# Replacements in a nanobody directed at MutT

The site on this target, the DNA mismatch repair protein MutT from Bacillota, is crowded with glutamates and aspartates, interspersed with basic and nonpolar side chains. A binder has to displace water from this mixed surface and make up for the hydration lost.

Target sequence: MIINNKFIVNVEAAIYHKDKWLIIKRSELEEHAPGTYSLIGGKVEVIDKYENILEENLKREILEEVGIEVYNDIKYVQSRYFKIKDGTQVIDVIFLCKYKKGEPQPIDKGEVSSVHWMKLCDILENNKSPFYLKESLIEANKVKEGLRT

The binder is a nanobody (VHH) of 125 residues.

Starting sequence: QVQLQESGGGLVQAGGSLRLSCAASGRTLSDYNMGWFRQAPGKEREFVAAISSSGSSTKYVDSVKGRFTISRDNSKNTVYLEMNSLKPEDTAVYYCGALDKFFKFRVRREDYGYWGQGTQVTVSS

In silico complex, binder last:
Amino acid sequence: MIINNKFIVNVEAAIYHKDKWLIIKRSELEEHAPGTYSLIGGKVEVIDKYENILEENLKREILEEVGIEVYNDIKYVQSRYFKIKDGTQVIDVIFLCKYKKGEPQPIDKGEVSSVHWMKLCDILENNKSPFYLKESLIEANKVKEGLRT
Amino acid sequence: QVQLQESGGGLVQAGGSLRLSCAASGRTLSDYNMGWFRQAPGKEREFVAAISSSGSSTKYVDSVKGRFTISRDNSKNTVYLEMNSLKPEDTAVYYCGALDKFFKFRVRREDYGYWGQGTQVTVSS
């Protein structure tokens, strides 16, 4: 039996500013999870660099989706494995990012309908927040608060 | 695995029209956002048009808006590109690409995981 060891790598940013987290609302026009809250993120692309590939891709996604910058001290939070419908294997890696500058706004409104700074409690209570978003932000908050490394 | 095959290319005079087809096999196109891209000699493959898996959303590069129309017929497992008012600048090999609908509906060539072999479109002045 041949085991498929190929993966798409996806990266997501849990971006904080003081006590708030940057949350996007997926466009109603998206085929997957329309109108739900999500982290900023996307697929890792091959670039002409050997180091910090995940962080470099993540900074690109942040700029392209919402037009802001984050500090370079980007910290690992957690990773997940899942398969999508066609059998494609995905490794999803969540990072903690500290907001640096820029006004967050949707760059492509067909992808992202709105962008919000939200307190953790409001995200956890909102019915637009999928379970996996809530879990990721709880873990990101632990990392931010120094409760784990 | 989805397999894609483009057809409908050819030689046409400026101002003319062509209709490209992209037929899929192995998987149903209803699971994929689909895009048309083109590559002129010495240039990188660039976005032309894209359509969501349900057909509810379309995107176009500015240079083709009003001239090109992307559509899909999921019952025939086929996506189309209707090209009108063709210009010499439209000369390129045209590729269709597939992006699983699980991922965000995007227009970068890097997001598309499956490609056809391409069909040549040549627009003479």

All structures and outcomes here come from computation, and none from experiment. Numbering is sequential along each chain rather than by an antibody scheme. Each mutant is built on the incumbent, the best design so far, and compared with it. The first incumbent is the starting design, which has no reliable modelled placement on the target, so its residues have no assignable contacts.

## Leu99 to Glu, Lys104 to Asn, Arg108 to Val

All three replacements fall in the binder's CDR3 loop. The predicted result is a loss of binding relative to the incumbent. The mutant has no reliable placement either. Adding an acid while removing two bases may suit an acidic site poorly.

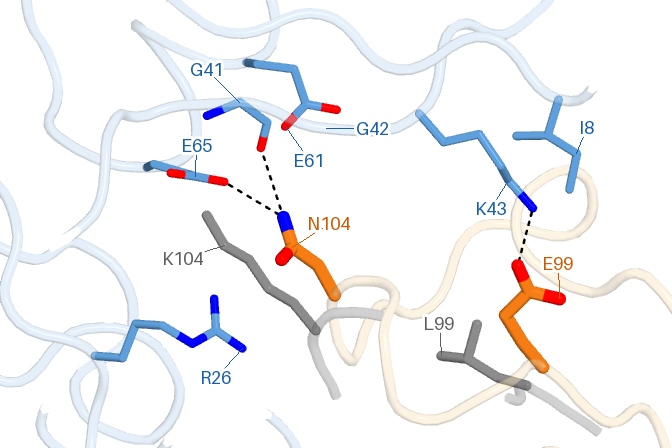
Lys104 to Asn and Leu99 to Glu with target Arg26, Lys43 and Glu65; in close-ups, old side chains are gray, new ones orange and target residues blue. Each close-up shows one of several predicted models, with close polar atoms joined by dashes; only those that persist from model to model count as bonds in the text.

## Ser52 to Asp, Asp100 to Leu, Arg106 to Met

CDR2 gains an acid, and two charged CDR3 residues become nonpolar. Together these weaken predicted binding. The placement stays uncertain, and no single replacement can be blamed.

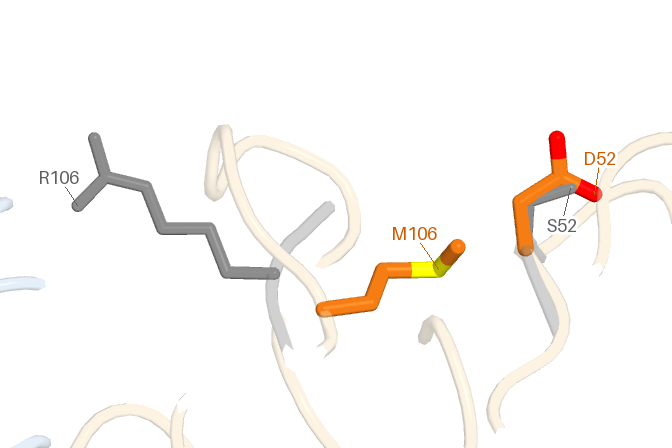
Arg106 to Met and Ser52 to Asp, with the old binder overlaid on the new pose and no target residue near enough to draw.

## Lys104 to Gln

A neutral amide replaces an amine in CDR3. The expectation is that binding weakens. No contacts are available to explain this, though the lost positive charge may matter.

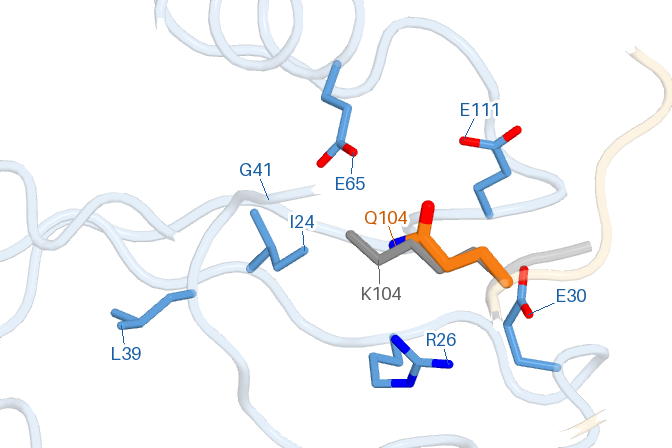
Lys104 to Gln with target Arg26, Glu30, Glu65 and Glu111.

## Ser52 to Ala, Phe103 to Leu, Arg106 to Asp

This mutant removes a CDR2 hydroxyl and a CDR3 ring, and reverses a CDR3 charge. Its computed binding falls below the incumbent's. Without a dependable pose, the cause stays open.

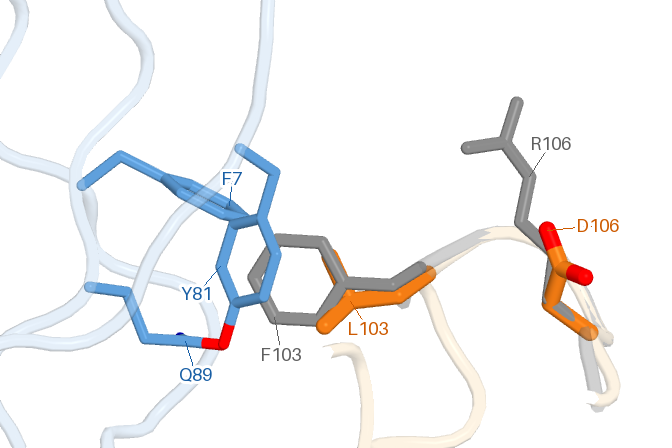
Phe103 to Leu and Arg106 to Asp with target Phe7, Tyr81 and Gln89, the old binder overlaid on the new pose.

## Ser52 to Asp, Ser56 to Gly

Two CDR2 serines give way to an acid and a glycine. The pair weakens modelled binding, and the pose remains unresolved. Added negative charge or a looser loop could be responsible.

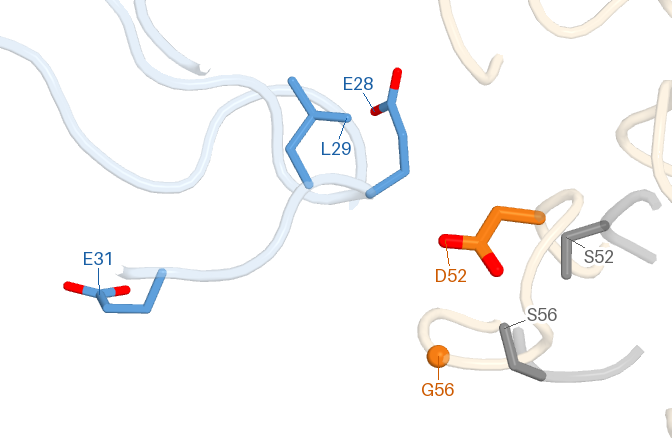
Ser52 to Asp and Ser56 to Gly with target Glu28, Leu29 and Glu31.

## Asp100 to Leu

This CDR3 replacement now appears alone. Binding is expected to weaken. No trustworthy pose explains why, but removing an acid is evidently not always helpful.

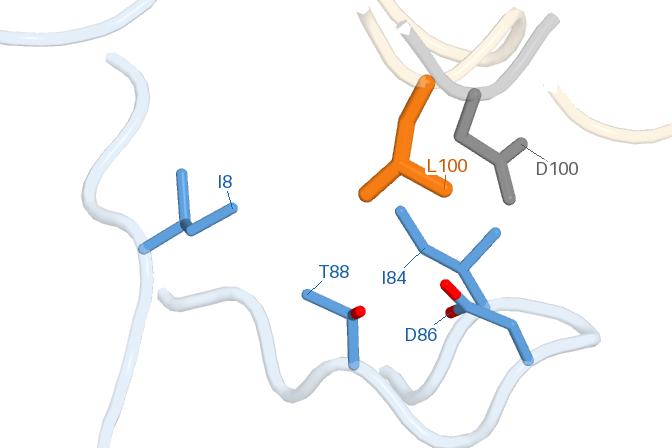
Asp100 to Leu with target Ile8, Ile84, Asp86 and Thr88.

## Ser52 to Gly, Ser57 to Tyr, Phe103 to Asp

One CDR2 serine shrinks, another becomes aromatic, and a CDR3 ring becomes an acid. The prediction is a loss against the incumbent. The complex is again poorly defined, and the three effects cannot be separated.

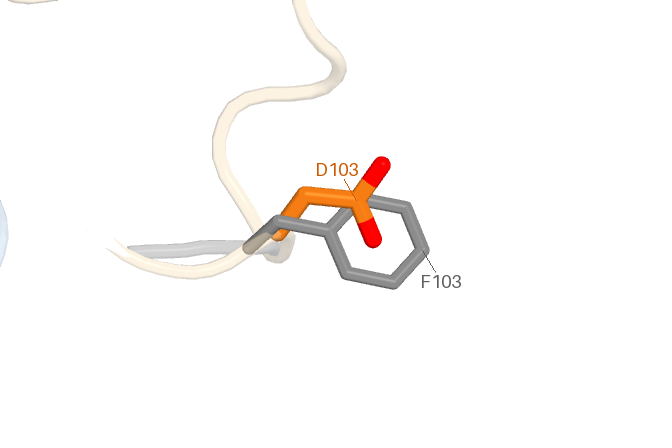
Phe103 to Asp, with the old binder overlaid on the new pose and no target residue within drawing range.

## Phe103 to Gln, Arg106 to Asp

CDR3 trades a ring for an amide and a base for an acid. This lowers predicted affinity and leaves the placement unsettled. Either lost nonpolar surface or charge repulsion is a plausible cause.

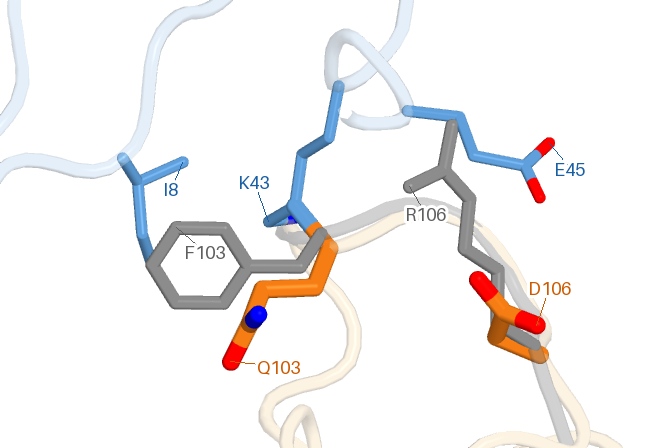
Phe103 to Gln and Arg106 to Asp with target Ile8, Lys43 and Glu45, the old binder overlaid on the new pose.

## Asp31 to Tyr

An acid in CDR1 becomes aromatic. The expectation is roughly unchanged binding, so the incumbent stays. Tyr31 rests against target Lys85, a contact that apparently adds little.

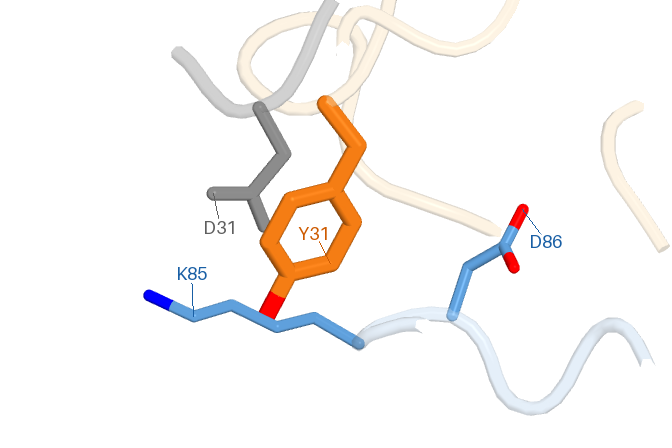
Asp31 to Tyr with target Lys85 and Asp86.

## Asp31 to Glu, Ser54 to Gly, Arg108 to Leu

The CDR1 acid lengthens, CDR2 loses a hydroxyl and CDR3 loses a base. Computed binding shows a loss relative to the incumbent. No firm pose emerges; the missing arginine is one possible cause.

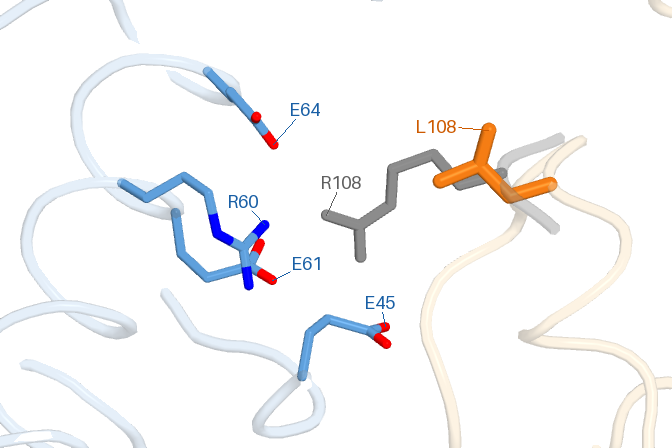
Arg108 to Leu with target Glu45, Arg60, Glu61 and Glu64.

## Asp111 to Ala

An acidic CDR3 side chain is trimmed to a methyl group. This strengthens predicted binding, and the mutant becomes the incumbent. The binder now has a defined placement, in which the backbone of Ala111 hydrogen-bonds to target Lys43. Since that bond does not require an alanine side chain, the benefit probably comes from removing a carboxylate that is unwelcome at this part of the acidic surface.

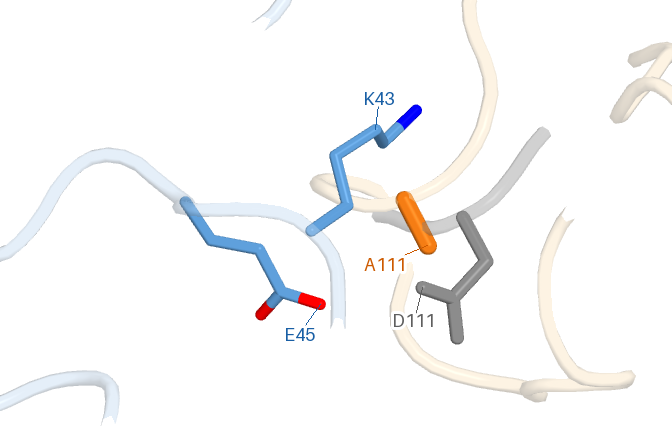
Asp111 to Ala with target Lys43 and Glu45.

## Lys101 to Pro

In the new incumbent, Lys101 of CDR3 lies against target Glu31. Proline is expected to weaken binding. It still touches Glu31, and the backbone of binder Phe105 gains a hydrogen bond to target Glu30, but binder Asp31 loses contact with target Lys85. Constraining the loop and removing a positive charge beside a glutamate may outweigh the new bond.

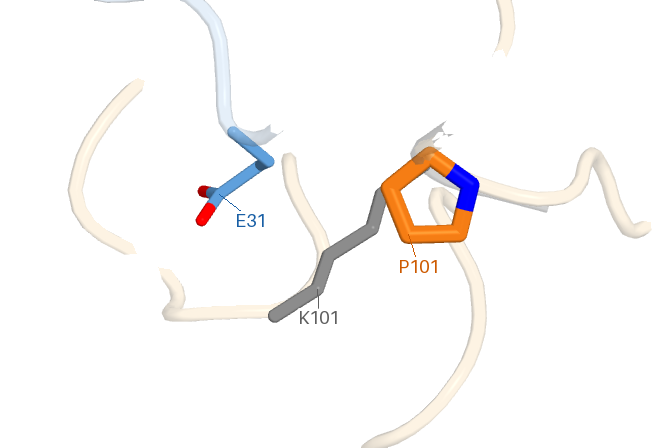
Lys101 to Pro with target Glu31.

## Lys104 to Phe, Gly113 to Asp

In CDR3, Lys104 hydrogen-bonds to the backbone of target Gly41 and lies against target Glu65 in a salt bridge, while Gly113 has no consistent partner. The predicted result is a gain over the incumbent, and both replacements are kept.

Phe104 nestles among target Arg26, Glu30, Glu65 and Glu111, and Asp113 forms a salt bridge with target Lys43. Binder Lys101 also comes near the like charge of target Lys85. A ring can cover the aliphatic stretches of charged side chains, which may repay the lost lysine in a way the earlier amides at 104 do not. However, those were tested on the starting design, and the new salt bridge could equally account for the gain.

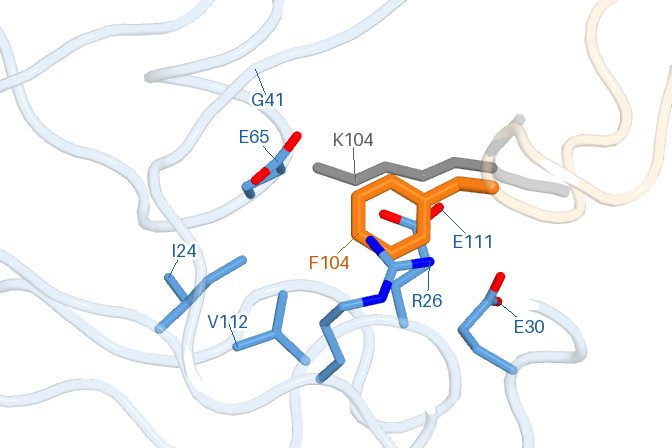
Lys104 to Phe with target Arg26, Glu30, Gly41, Glu65 and Glu111.

## Phe102 to Arg

Phe102 of CDR3 sits against target His32, Phe82 and Ile84. Arginine weakens modelled binding. It keeps all three neighbours and adds a hydrogen bond to His32, but that probably fails to pay for desolvating a charge on a largely nonpolar patch.

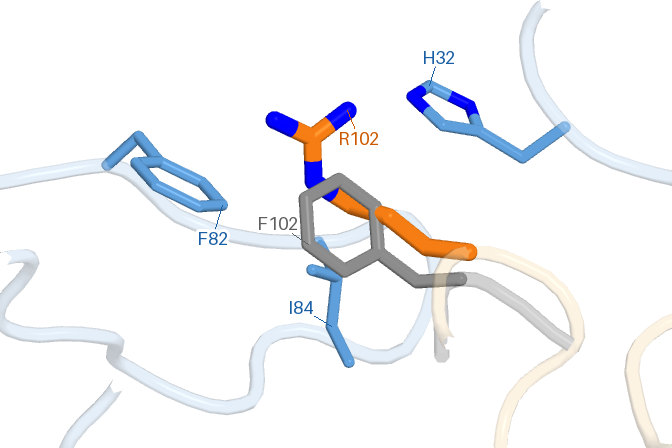
Phe102 to Arg with target His32, Phe82 and Ile84.

## Asp100 to Gly, Phe105 to Tyr

In CDR3, Asp100 touches target Ile84 near the like charge of target Asp86, and Phe105 grazes target Glu30 and Glu111. Binding is expected to be far weaker with this pair. The binder loses its defined placement altogether. Because leucine at 100 also fares poorly, the aspartate may help shape the loop, although the tyrosine hydroxyl could contribute to the loss.

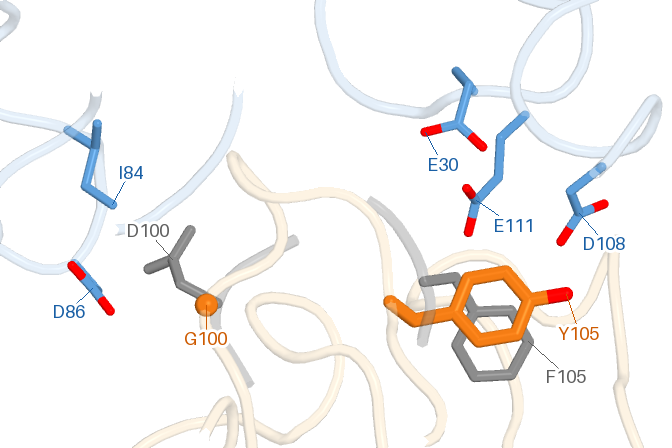
Phe105 to Tyr and Asp100 to Gly with target Glu30, Ile84, Asp86 and Glu111.

## Ser57 to Arg

Ser57 in CDR2 makes no lasting contact with the target. Computed binding improves on the incumbent's, and the replacement is carried forward. Arg57 forms salt bridges with target Glu30 and Asp108, and lies against target Gly110, hydrogen-bonding to its backbone. Binder Arg106 meanwhile loses both its close approach to target Arg60 and its packing against target Glu111. The long cationic side chain likely helps by reaching acidic loops that serine cannot.

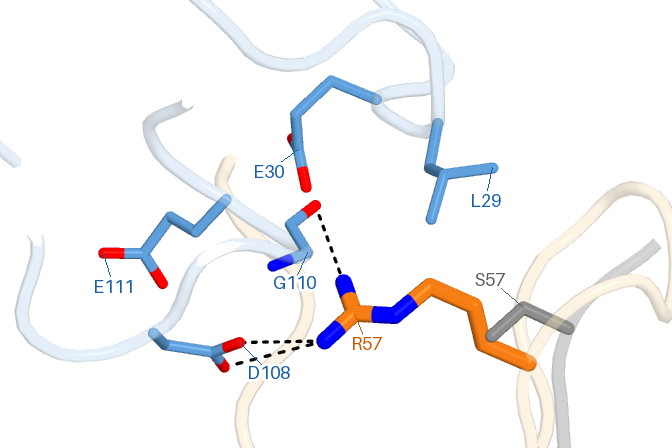
Ser57 to Arg with target Glu30, Asp108 and Gly110.

## Ser53 to Gly, Ser56 to Arg, Phe105 to Leu

In CDR2, Ser53 touches and hydrogen-bonds to target Glu31, while Ser56 skims target Leu29 and Glu31. Phe105 of CDR3 has only glancing contact with target Glu30 and Glu111. The three replacements strengthen predicted binding and are kept.

Arg56 hydrogen-bonds to the backbone of target Leu29 and Glu30, leans on Leu29 and forms a salt bridge with Glu31. Gly53 only brushes target Glu31, as Leu105 does target Glu111. Elsewhere, binder Lys59 and Lys101 gain salt bridges to target Glu111 and Glu31, respectively, and binder Leu99 meets target Lys43. Arg56 is the most apparent explanation, but the two smaller residues may also let the loops settle, and no mutant separates these effects.

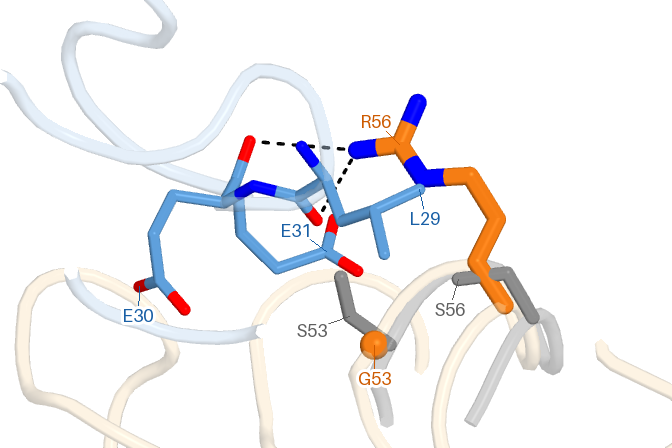
Ser56 to Arg and Ser53 to Gly with target Leu29, Glu30 and Glu31.

## The resulting design

The best design carries Ser53 to Gly, Ser56 to Arg, Ser57 to Arg, Lys104 to Phe, Phe105 to Leu, Asp111 to Ala and Gly113 to Asp. It is predicted to bind far better than the start, with a confidently modelled interface.

Final sequence: QVQLQESGGGLVQAGGSLRLSCAASGRTLSDYNMGWFRQAPGKEREFVAAISGSGRRTKYVDSVKGRFTISRDNSKNTVYLEMNSLKPEDTAVYYCGALDKFFFLRVRREAYDYWGQGTQVTVSS

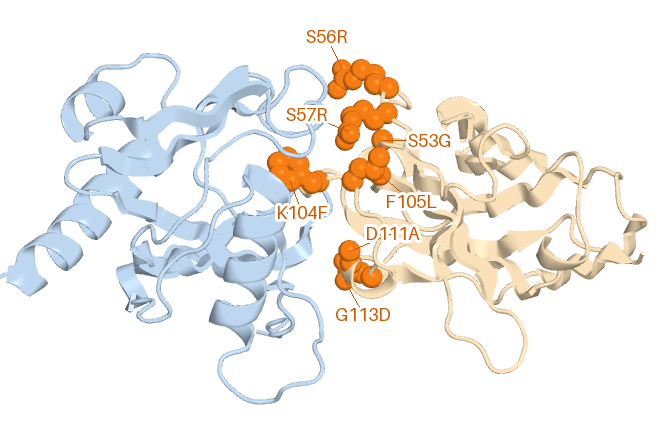
The final complex, with the target pale blue, the binder pale orange and side chains that differ from the start as orange spheres.

## What this target wants from a binder

The predictions favor long basic side chains facing the target's carboxylates. Binder Arg56, Arg57, Lys59 and Lys101 engage the target loops bearing Glu30, Glu31, Asp108 and Glu111, and single replacements support the choices at 57 and 101. Binder Arg106 and Arg108 between them reach the target's helical Glu61, Glu64 and Glu65. Every mutant lacking either arginine fares worse, though always alongside other changes.

The models also favor aromatic rings in the middle of CDR3: Phe102 on target His32, Phe82 and Ile84, Phe103 on target Ile8 and Lys43, and Phe104 beside target Arg26. Small hydroxyl side chains at binder 52 and 54 hydrogen-bond to target Glu31. Around target Lys43, the preferred arrangement is a small neutral residue at binder 111 and an acid at 113, the latter tested only together with Phe104.

The predictions argue against arginine at 102, proline at 101, an amide at 104 and the loss of Asp100, despite its acidic neighbour. They favor matching each side chain to its local partners over simply making the binder more positive.